Side-chain replacements in a nanobody directed at a PqqD family protein

The target was a PqqD family protein from Victivallales, possibly a single domain of it.

Target sequence: MTRAGFSAIYRDEKEIGAILFNAETGESYGLNPVAKAIWEGASAGVGREGIFEMLRQRFAGVPESARNDIDELINMLLNKGFLQNVPENNGGI

Starting nanobody, numbered sequentially like the target: QVQLVESGGGLVQAGDSLRLSCAASGRTSSIFTMAWFRQAPGKEREFVAAIRSSSGRTYYADSVRGRFTISKDNAKNTVNLRMNSLKSEDTAIYYCAATLQIKLGYVGGPDYYDYWGQGTQVTVSS

Co-folded model of the target and the binder:
């Protein structure tokens, strides 16, 4: 499971989306509303399938291929230090 | 701020190959997606190919799949388009595009991208 990286700073922009800032590297990115929702789920520890189901409930027209986009976005956020992996106690998902 | 400069265009014969390059400068470490679009005279700008900077995942328009290959060189901050088996229908100005915004959505839509190059002409004679 994942949570926010130690250097990640998050600014909620409401319906427009959000901004992520890495205080260590100085990098910043805008998130549109769907990417914001993915960030919120991942930073709260929701797994990739749980995020996919949440997107289908909140947004119209989310295709099955969005699973690949969610995975890619989470991996990019991990690589850039906006997310970090947290071990699970009993080896669950 | 990102600046994009295309190169490698020219006049070639049908069936030939050509390689375009797009050099990026500025805040290149923040680029999320880069793409190639093309525009023939009197037509709307058309998606060709895109690549994610971090993962290297690629996307292609159906009209070029199997003939064109997009790739990136992160050390040089360049994105390349190798075009094989060129057809007269490939004649167009080719544009490089980039976005720094993390988002899902249709990478083939021009509105997905914030930064554009000036374009390079490709002409394919039969």
């Amino acid at each position: 499971m994942t949570r926010a990286g130690f250097s990640a700073i998050y600014r909620d922009e409401k319906e427009i989306g959000a901004i992520l800032f890495n205080a260590e590297t100085g990098e910043s990115y805008g998130l549109n509303p769907v990417a914001k929702a993915i960030w919120e789920g991942a930073s709260a520890g929701v797994g990739r399938e749980g995020i996919f189901e949440m997107l289908r409930q909140r947004f119209a027209g989310v295709p099955e291929s969005a699973r690949n986009d969610i995975d890619e976005l989470i991996n990019m956020l991990l690589n850039k230090g906006f997310l970090q992996n947290v071990p699970e106690n009993n080896g669950g998902i | 701020q990102v600046q994009l400069v295309e190169s490698g265009g020219g006049l070639v014969q049908a069936g030939d190959s050509l390689r375009l390059s797009c050099a990026a400068s500025g805040r290149t470490s923040s680029i999320f997606t880069m793409a190639w679009f093309r525009q023939a005279p009197g037509k709307e700008r058309e998606f060709v190919a895109a690549i994610r900077s971090s993962s290297g995942r690629t996307y292609y328009a159906d009209s070029v799949r199997g003939r064109f290959t997009i790739s990136k060189d992160n050390a040089k901050n360049t994105v390349n388009l190798r075009m094989n088996s060129l057809k007269s229908e490939d004649t167009a100005i080719y544009y490089c595009a980039a976005t720094l915004q993390i988002k899902l959505g249709y990478v083939g839509g021009p509105d997905y991208y914030d930064y554009w190059g000036q374009g390079t002409q490709v002409t394919v004679s039969s």

All structures and effects on binding described here were predictions, and none was measured.

1. The combination of F32Y, S54V and L100S was computed to be strongly favorable and became the reference. In CDR1, Y32 kept the phenylalanine's contact with target M76 and also reached target Y29, while V54 in CDR2 offered that methionine a nonpolar surface. In CDR3, leucine had only grazed the target, whereas S100 formed a main-chain hydrogen bond with target G30. The smaller residue may have let the loop settle against this strand, although the three contributions could not be separated.

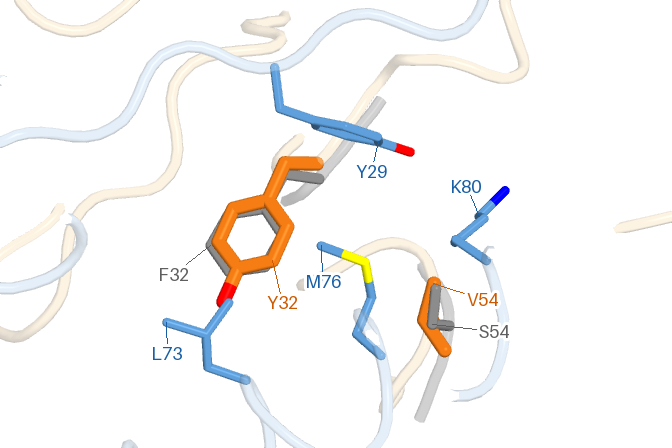
F32Y and S54V beside target Y29, L73, M76 and K80, with old side chains in gray, new ones in orange and target residues in blue. In every panel, a dashed line is a polar contact in that particular model; only those that persist from model to model count as bonds in the text.

2. S29R, V107P and D111E were together computed to be favorable, and this variant became the reference. Like serine, R29 in CDR1 lay against target E27, a suitable neighbor for a positive charge, and kept a backbone hydrogen bond to target Y29, though the bond to target K80 lapsed. Binder V54 gained contact with target N79 as binder Y32 left M76. CDR3 positions 107 and 111 made no lasting contact before or after, so any effect there was presumably indirect.

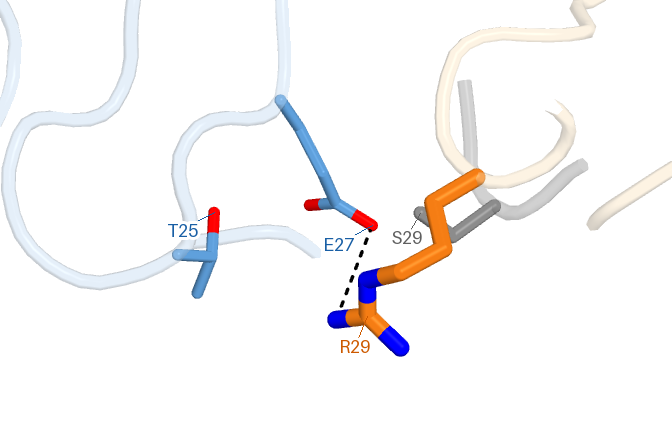
S29R near target T25 and E27.

3. For R52S, S55T and S100I, the computed effect was highly unfavorable, and the reference was retained. The CDR2 replacements removed both a salt bridge and a hydrogen bond to target E72. Because I100 preserved the main-chain bond to target G30, the loss of partners for the glutamate was the more visible explanation.

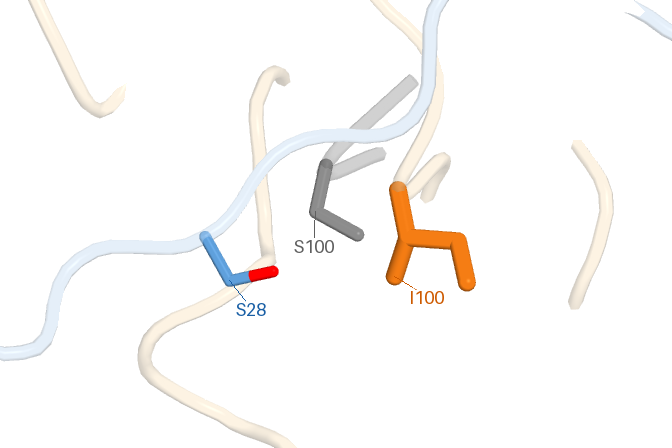
S100I near target S28.

4. The variant carrying S30G, S55R and R57K was computed to be markedly unfavorable. Glycine lacked the hydroxyl with which binder S30 had bonded to the backbone of target S28. R55 exchanged target E72 for N75, and K57 lost the arginine's salt bridges to target D69 and E72. Positive charge alone thus seemed insufficient at this acidic helix, where reach and hydrogen-bond geometry probably mattered too.

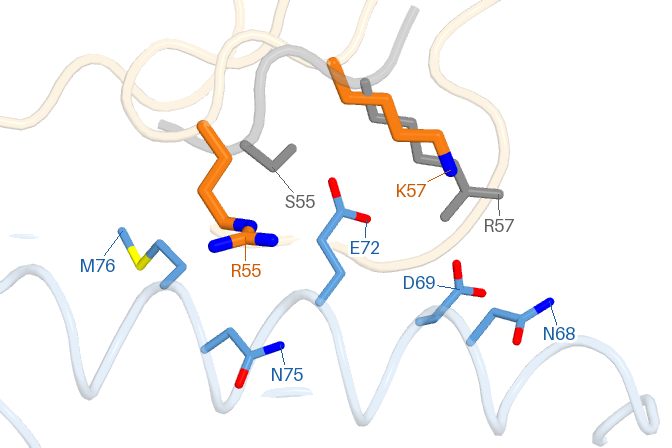
S55R and R57K beside target N68, D69, E72, N75 and M76.

5. R29F, Y32K and S100D were computed to be very unfavorable, and no reliable complex emerged. The variant gave up a positive charge beside target E27 and a ring against target Y29, and placed an acid near the strand. Without a dependable structure, none of these could be singled out.

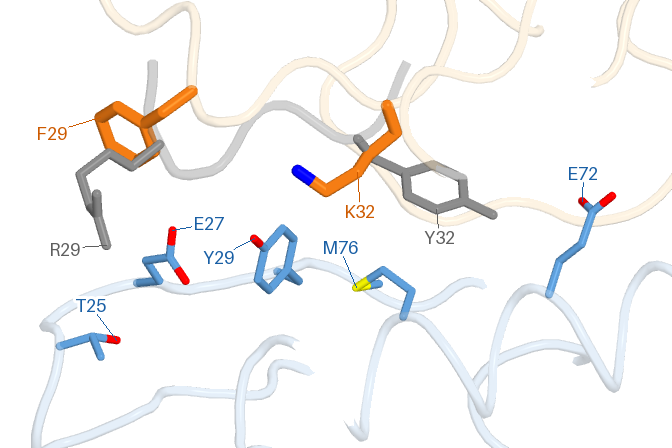
R29F and Y32K with target T25, E27, Y29, E72 and M76.

6. Introducing I31T, S100F and K103L was computed to be strongly unfavorable. Binder position 31 remained marginal, and F100 kept the main-chain bond to target G30. L103, however, scarcely reached target N32, against which lysine had rested, and binder R29 lost its backbone bond to target Y29. A branched, nonpolar residue may have suited the polar asparagine poorly.

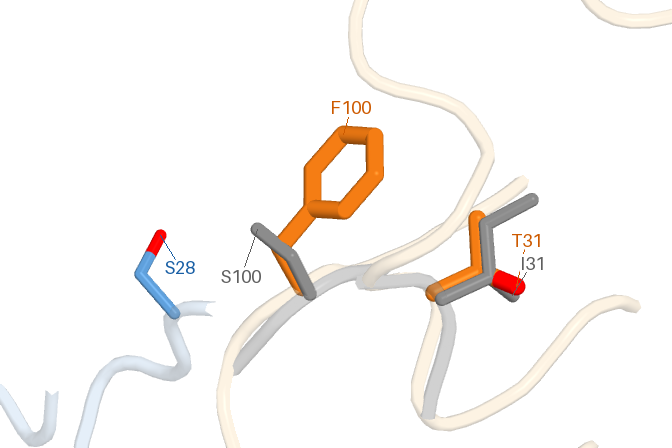
S100F and I31T, with target S28.

7. R29S, Y32F and S100L, which restored three starting residues, were computed to be unfavorable by a wide margin. S29 and F32 retained their predecessors' contacts, but L100 lost the main-chain bond to target G30. This supported the inference that leucine hindered strand pairing, although bulk alone could not explain it, since isoleucine and phenylalanine had kept the bond.

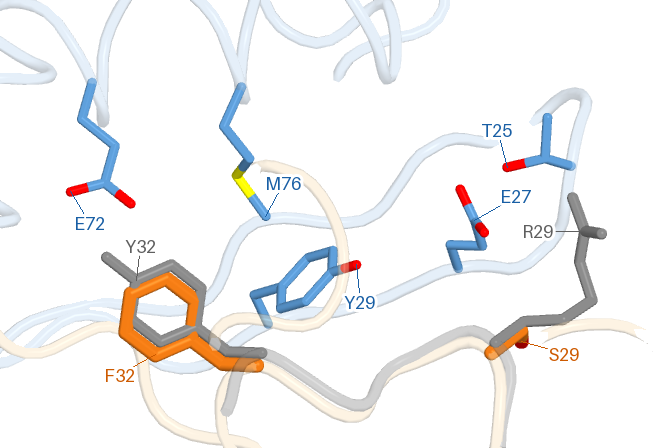
R29S and Y32F with target T25, E27, Y29, E72 and M76.

8. A large unfavorable effect was computed for S55P, S100R and I102P. Binder I102 had packed against target Y29, L31, A35, L73 and M76 while pairing its backbone with target G30 and N32. Proline, which has no amide hydrogen, lost that pairing and no longer reached A35 or M76. R100 also lost its bond to target G30, and P55 left target E72, so both main regions of contact were eroded.

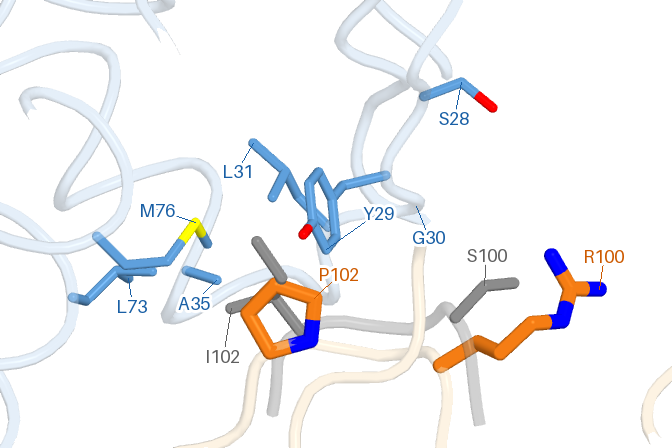
I102P and S100R with target S28, Y29, G30, L31, A35, L73 and M76.

9. With S30Y, Q101F and G105Y, the computed outcome was very unfavorable, and the nanobody could not be placed with confidence. Previously, binder S30 had bonded to target S28, Q101 had lain against target G30, and the G105 backbone had bonded to target D69. Aromatic rings may have crowded these close approaches.

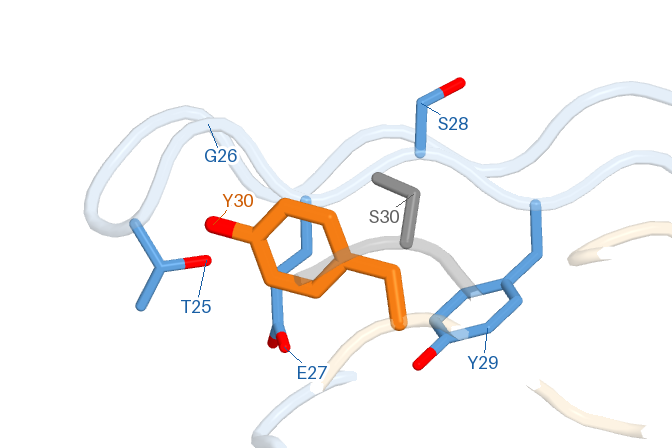
S30Y beside target T25, G26, E27, S28 and Y29.

10. The replacements R29E, S100T and G105S were computed to be highly unfavorable. E29 and T100 kept the earlier contacts, but E29 now set a negative charge against target E27, and S105 lost the backbone bond to target D69. Charge repulsion and reduced loop flexibility were both plausible causes.

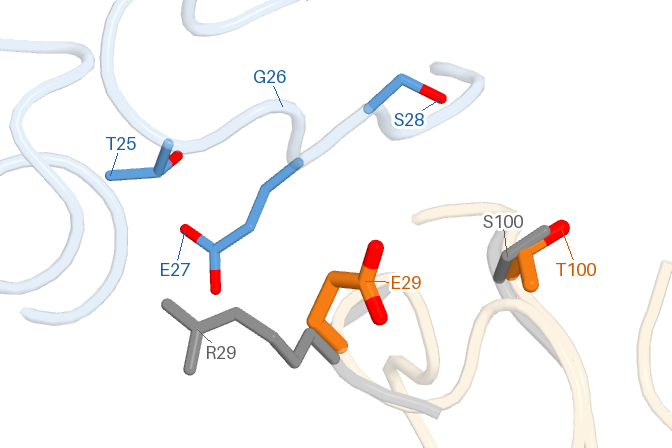
R29E and S100T with target T25, G26, E27 and S28.

11. R29K, R52G and Y59T were likewise computed to be strongly unfavorable and yielded no trustworthy binding mode. Lysine conserved the charge that had faced target E27, whereas glycine removed the side chain bridging to target E72, which binder Y59 had only brushed. Removing so much from in and around CDR2 may have altered its shape, but the cause remained unresolved.

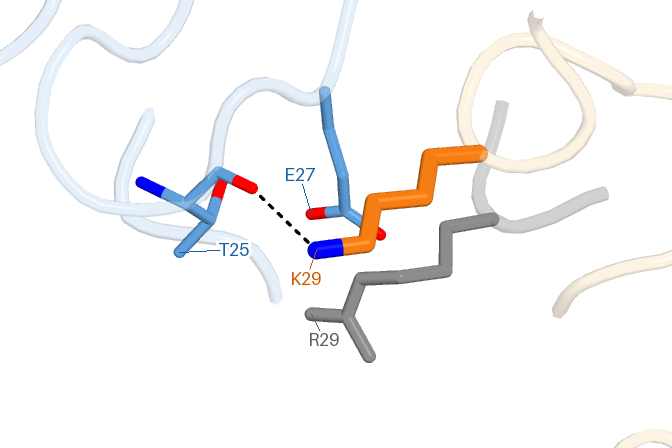
R29K near target T25 and E27.

12. Combining Y32N, Y59R and K103Y was computed to be very unfavorable, again without a credible complex. The variant removed the ring that had met target Y29 and the lysine beside target N32. Any attraction between the new arginine and target E72 apparently did not compensate.

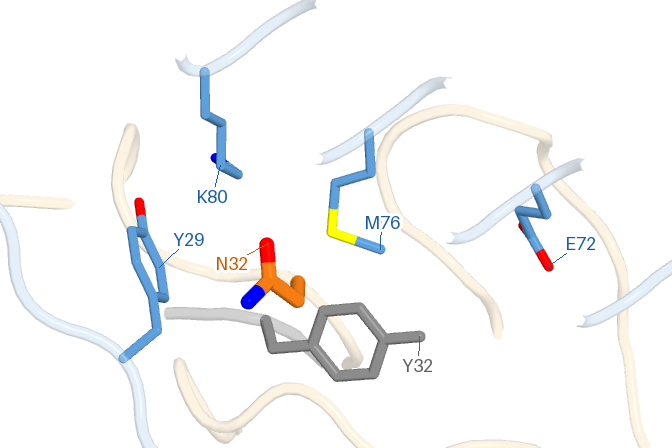
Binder Y32N with target Y29, E72, M76 and K80.

13. S30N, R52K and S55T looked conservative chemically, yet were computed to be markedly unfavorable. N30 extended the serine's contacts with target S28, and K52 kept the salt bridge to target E72. T55, however, lost the hydrogen bond to that glutamate, and binder R29 no longer lay against target E27. Threonine's added methyl group may have prevented its hydroxyl from sitting as serine's had.

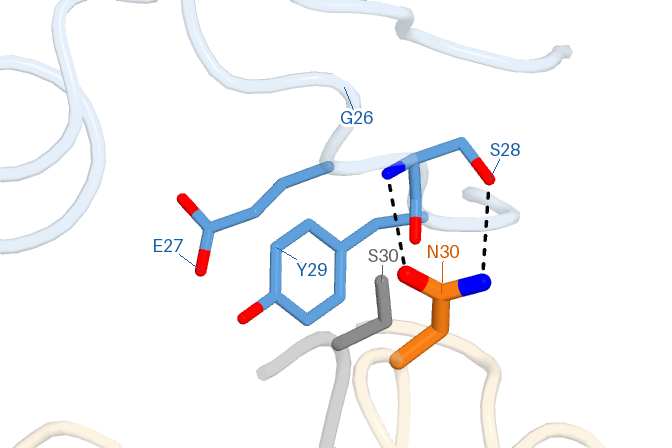
S30N beside target G26, E27, S28 and Y29.

14. The computed effect of Y59L, S100G and G105S was unfavorable, though less severely so. L59 gave up only a marginal contact with target E72, and G100 preserved the main-chain bond to target G30. As in variant 10, S105 lost the bond to target D69, suggesting that this part of CDR3 depended on a conformation accessible to glycine.

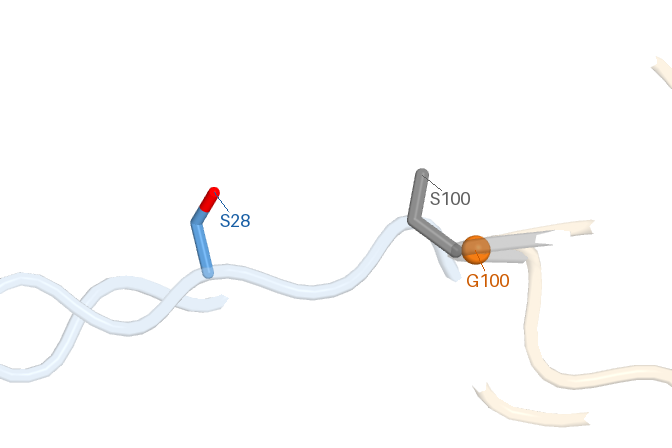
S100G near target S28.

15. For S30R, R52S and S100P, a strongly unfavorable effect was computed, and the placement of the nanobody was uncertain. The replacements struck residues that had bonded to target S28, E72 and G30, respectively. Proline may have distorted the backbone at the strand pairing, but this could not be confirmed.

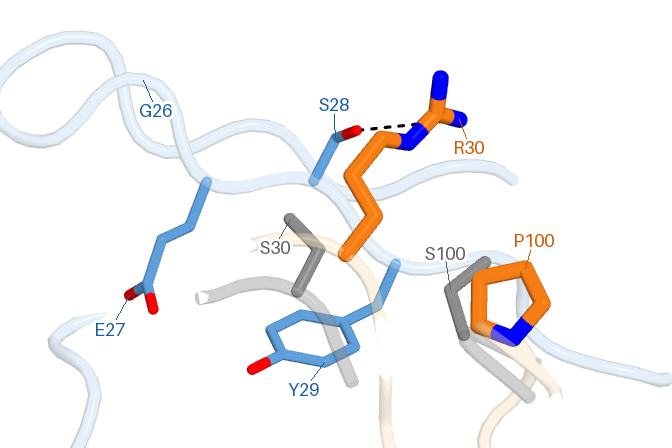
S30R and S100P with target G26, E27, S28 and Y29.

16. The pair S30L and K103R was computed to be highly unfavorable. Leucine traded the serine's hydrogen bond for packing against target E27 and S28, while R103 stayed against target N32. Binder S100 lost its bond to target G30 and binder R52 its bridge to target E72, which suggested a shift of the whole interface.

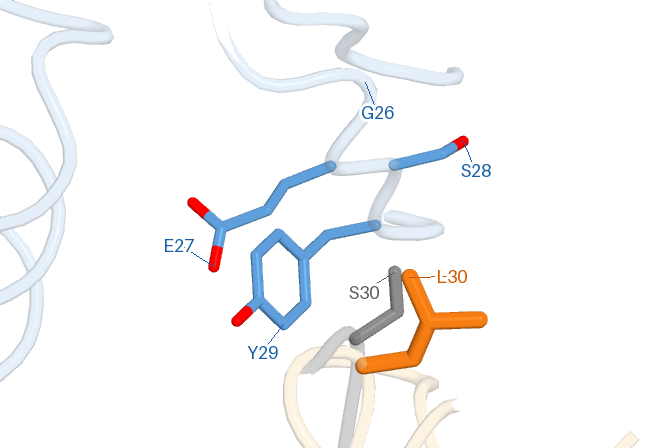
S30L beside target G26, E27, S28 and Y29.

17. Y59F and Q101L were computed to be strongly favorable and became part of the reference. Whereas glutamine had contacted only target G30, L101 lay across G30, L31 and N32, probably covering the strand better with its compact nonpolar side chain. F59 made no lasting contact, although its contribution could not be excluded. Binder R52 lost its salt bridge to target E72, so that bridge appeared dispensable here.

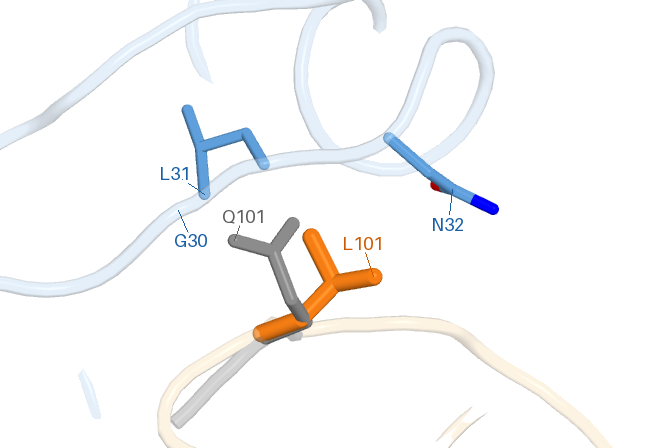
Q101L beside target G30, L31 and N32.

18. R29F with S55T was computed to be very unfavorable and was not kept. In the reference, R29 had formed a salt bridge with target E27 and backbone bonds to target Y29 and K80, all of which phenylalanine lost. T55 moved from target E72 to M76. Nonpolar contacts gained elsewhere apparently did not make up for these polar interactions.

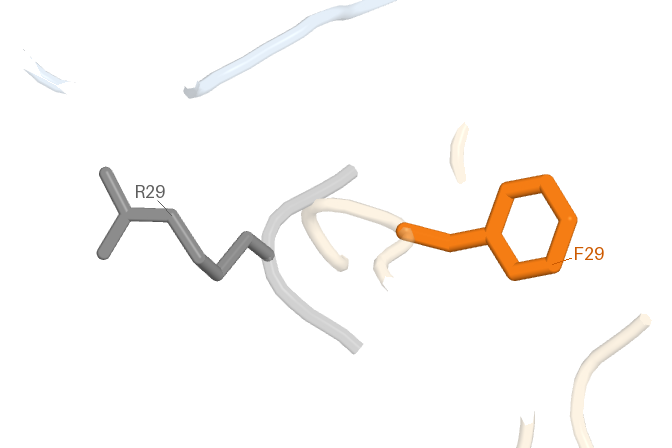
R29F, with the old binder overlaid on the new pose and no target residue near enough to be drawn.

The best design overall was variant 17, which carried S29R, F32Y, S54V, Y59F, L100S, Q101L, V107P and D111E. Its predicted interface was confident, and it was computed to be far more favorable than the starting nanobody.

Final sequence: QVQLVESGGGLVQAGDSLRLSCAASGRTRSIYTMAWFRQAPGKEREFVAAIRSVSGRTFYADSVRGRFTISKDNAKNTVNLRMNSLKSEDTAIYYCAATSLIKLGYPGGPEYYDYWGQGTQVTVSS

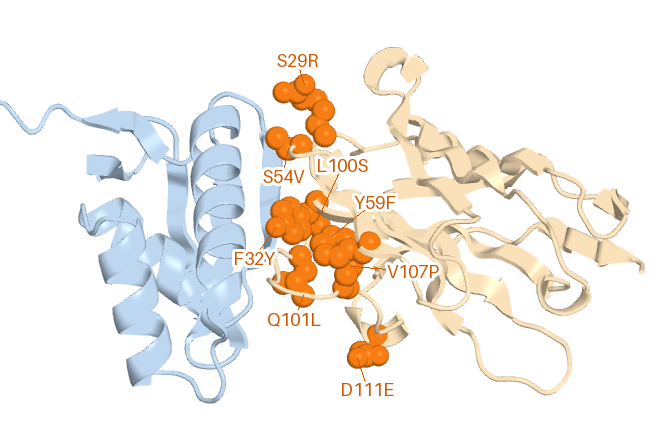
The final complex, with the target in pale blue, the binder in pale orange and side chains differing from the start as orange spheres.

The predictions favored a CDR3 paired by its backbone with the target around G30, with serine at binder position 100 and leucine at 101. Nonpolar I102 occupied the patch formed by target Y29, L31, A35, L73 and M76, and L104 lay against target A35, I38 and D69. Binder K103 beside target N32 and glycine at 105 were best retained. In CDR1, the preferred residues were arginine at 29 facing target E27, serine at 30 bonding to target S28, and tyrosine at 32 against target Y29. In CDR2, V54 covered target M76, S55 hydrogen-bonded to target E72, and R57 bridged target D69 and E72.

The predictions argued against proline at binder positions 100 and 102, an acid or aromatic ring at 29, other residues in place of S30, S55 or G105, and even lysine at 57. Because every variant combined replacements, these preferences remained inferences about individual positions.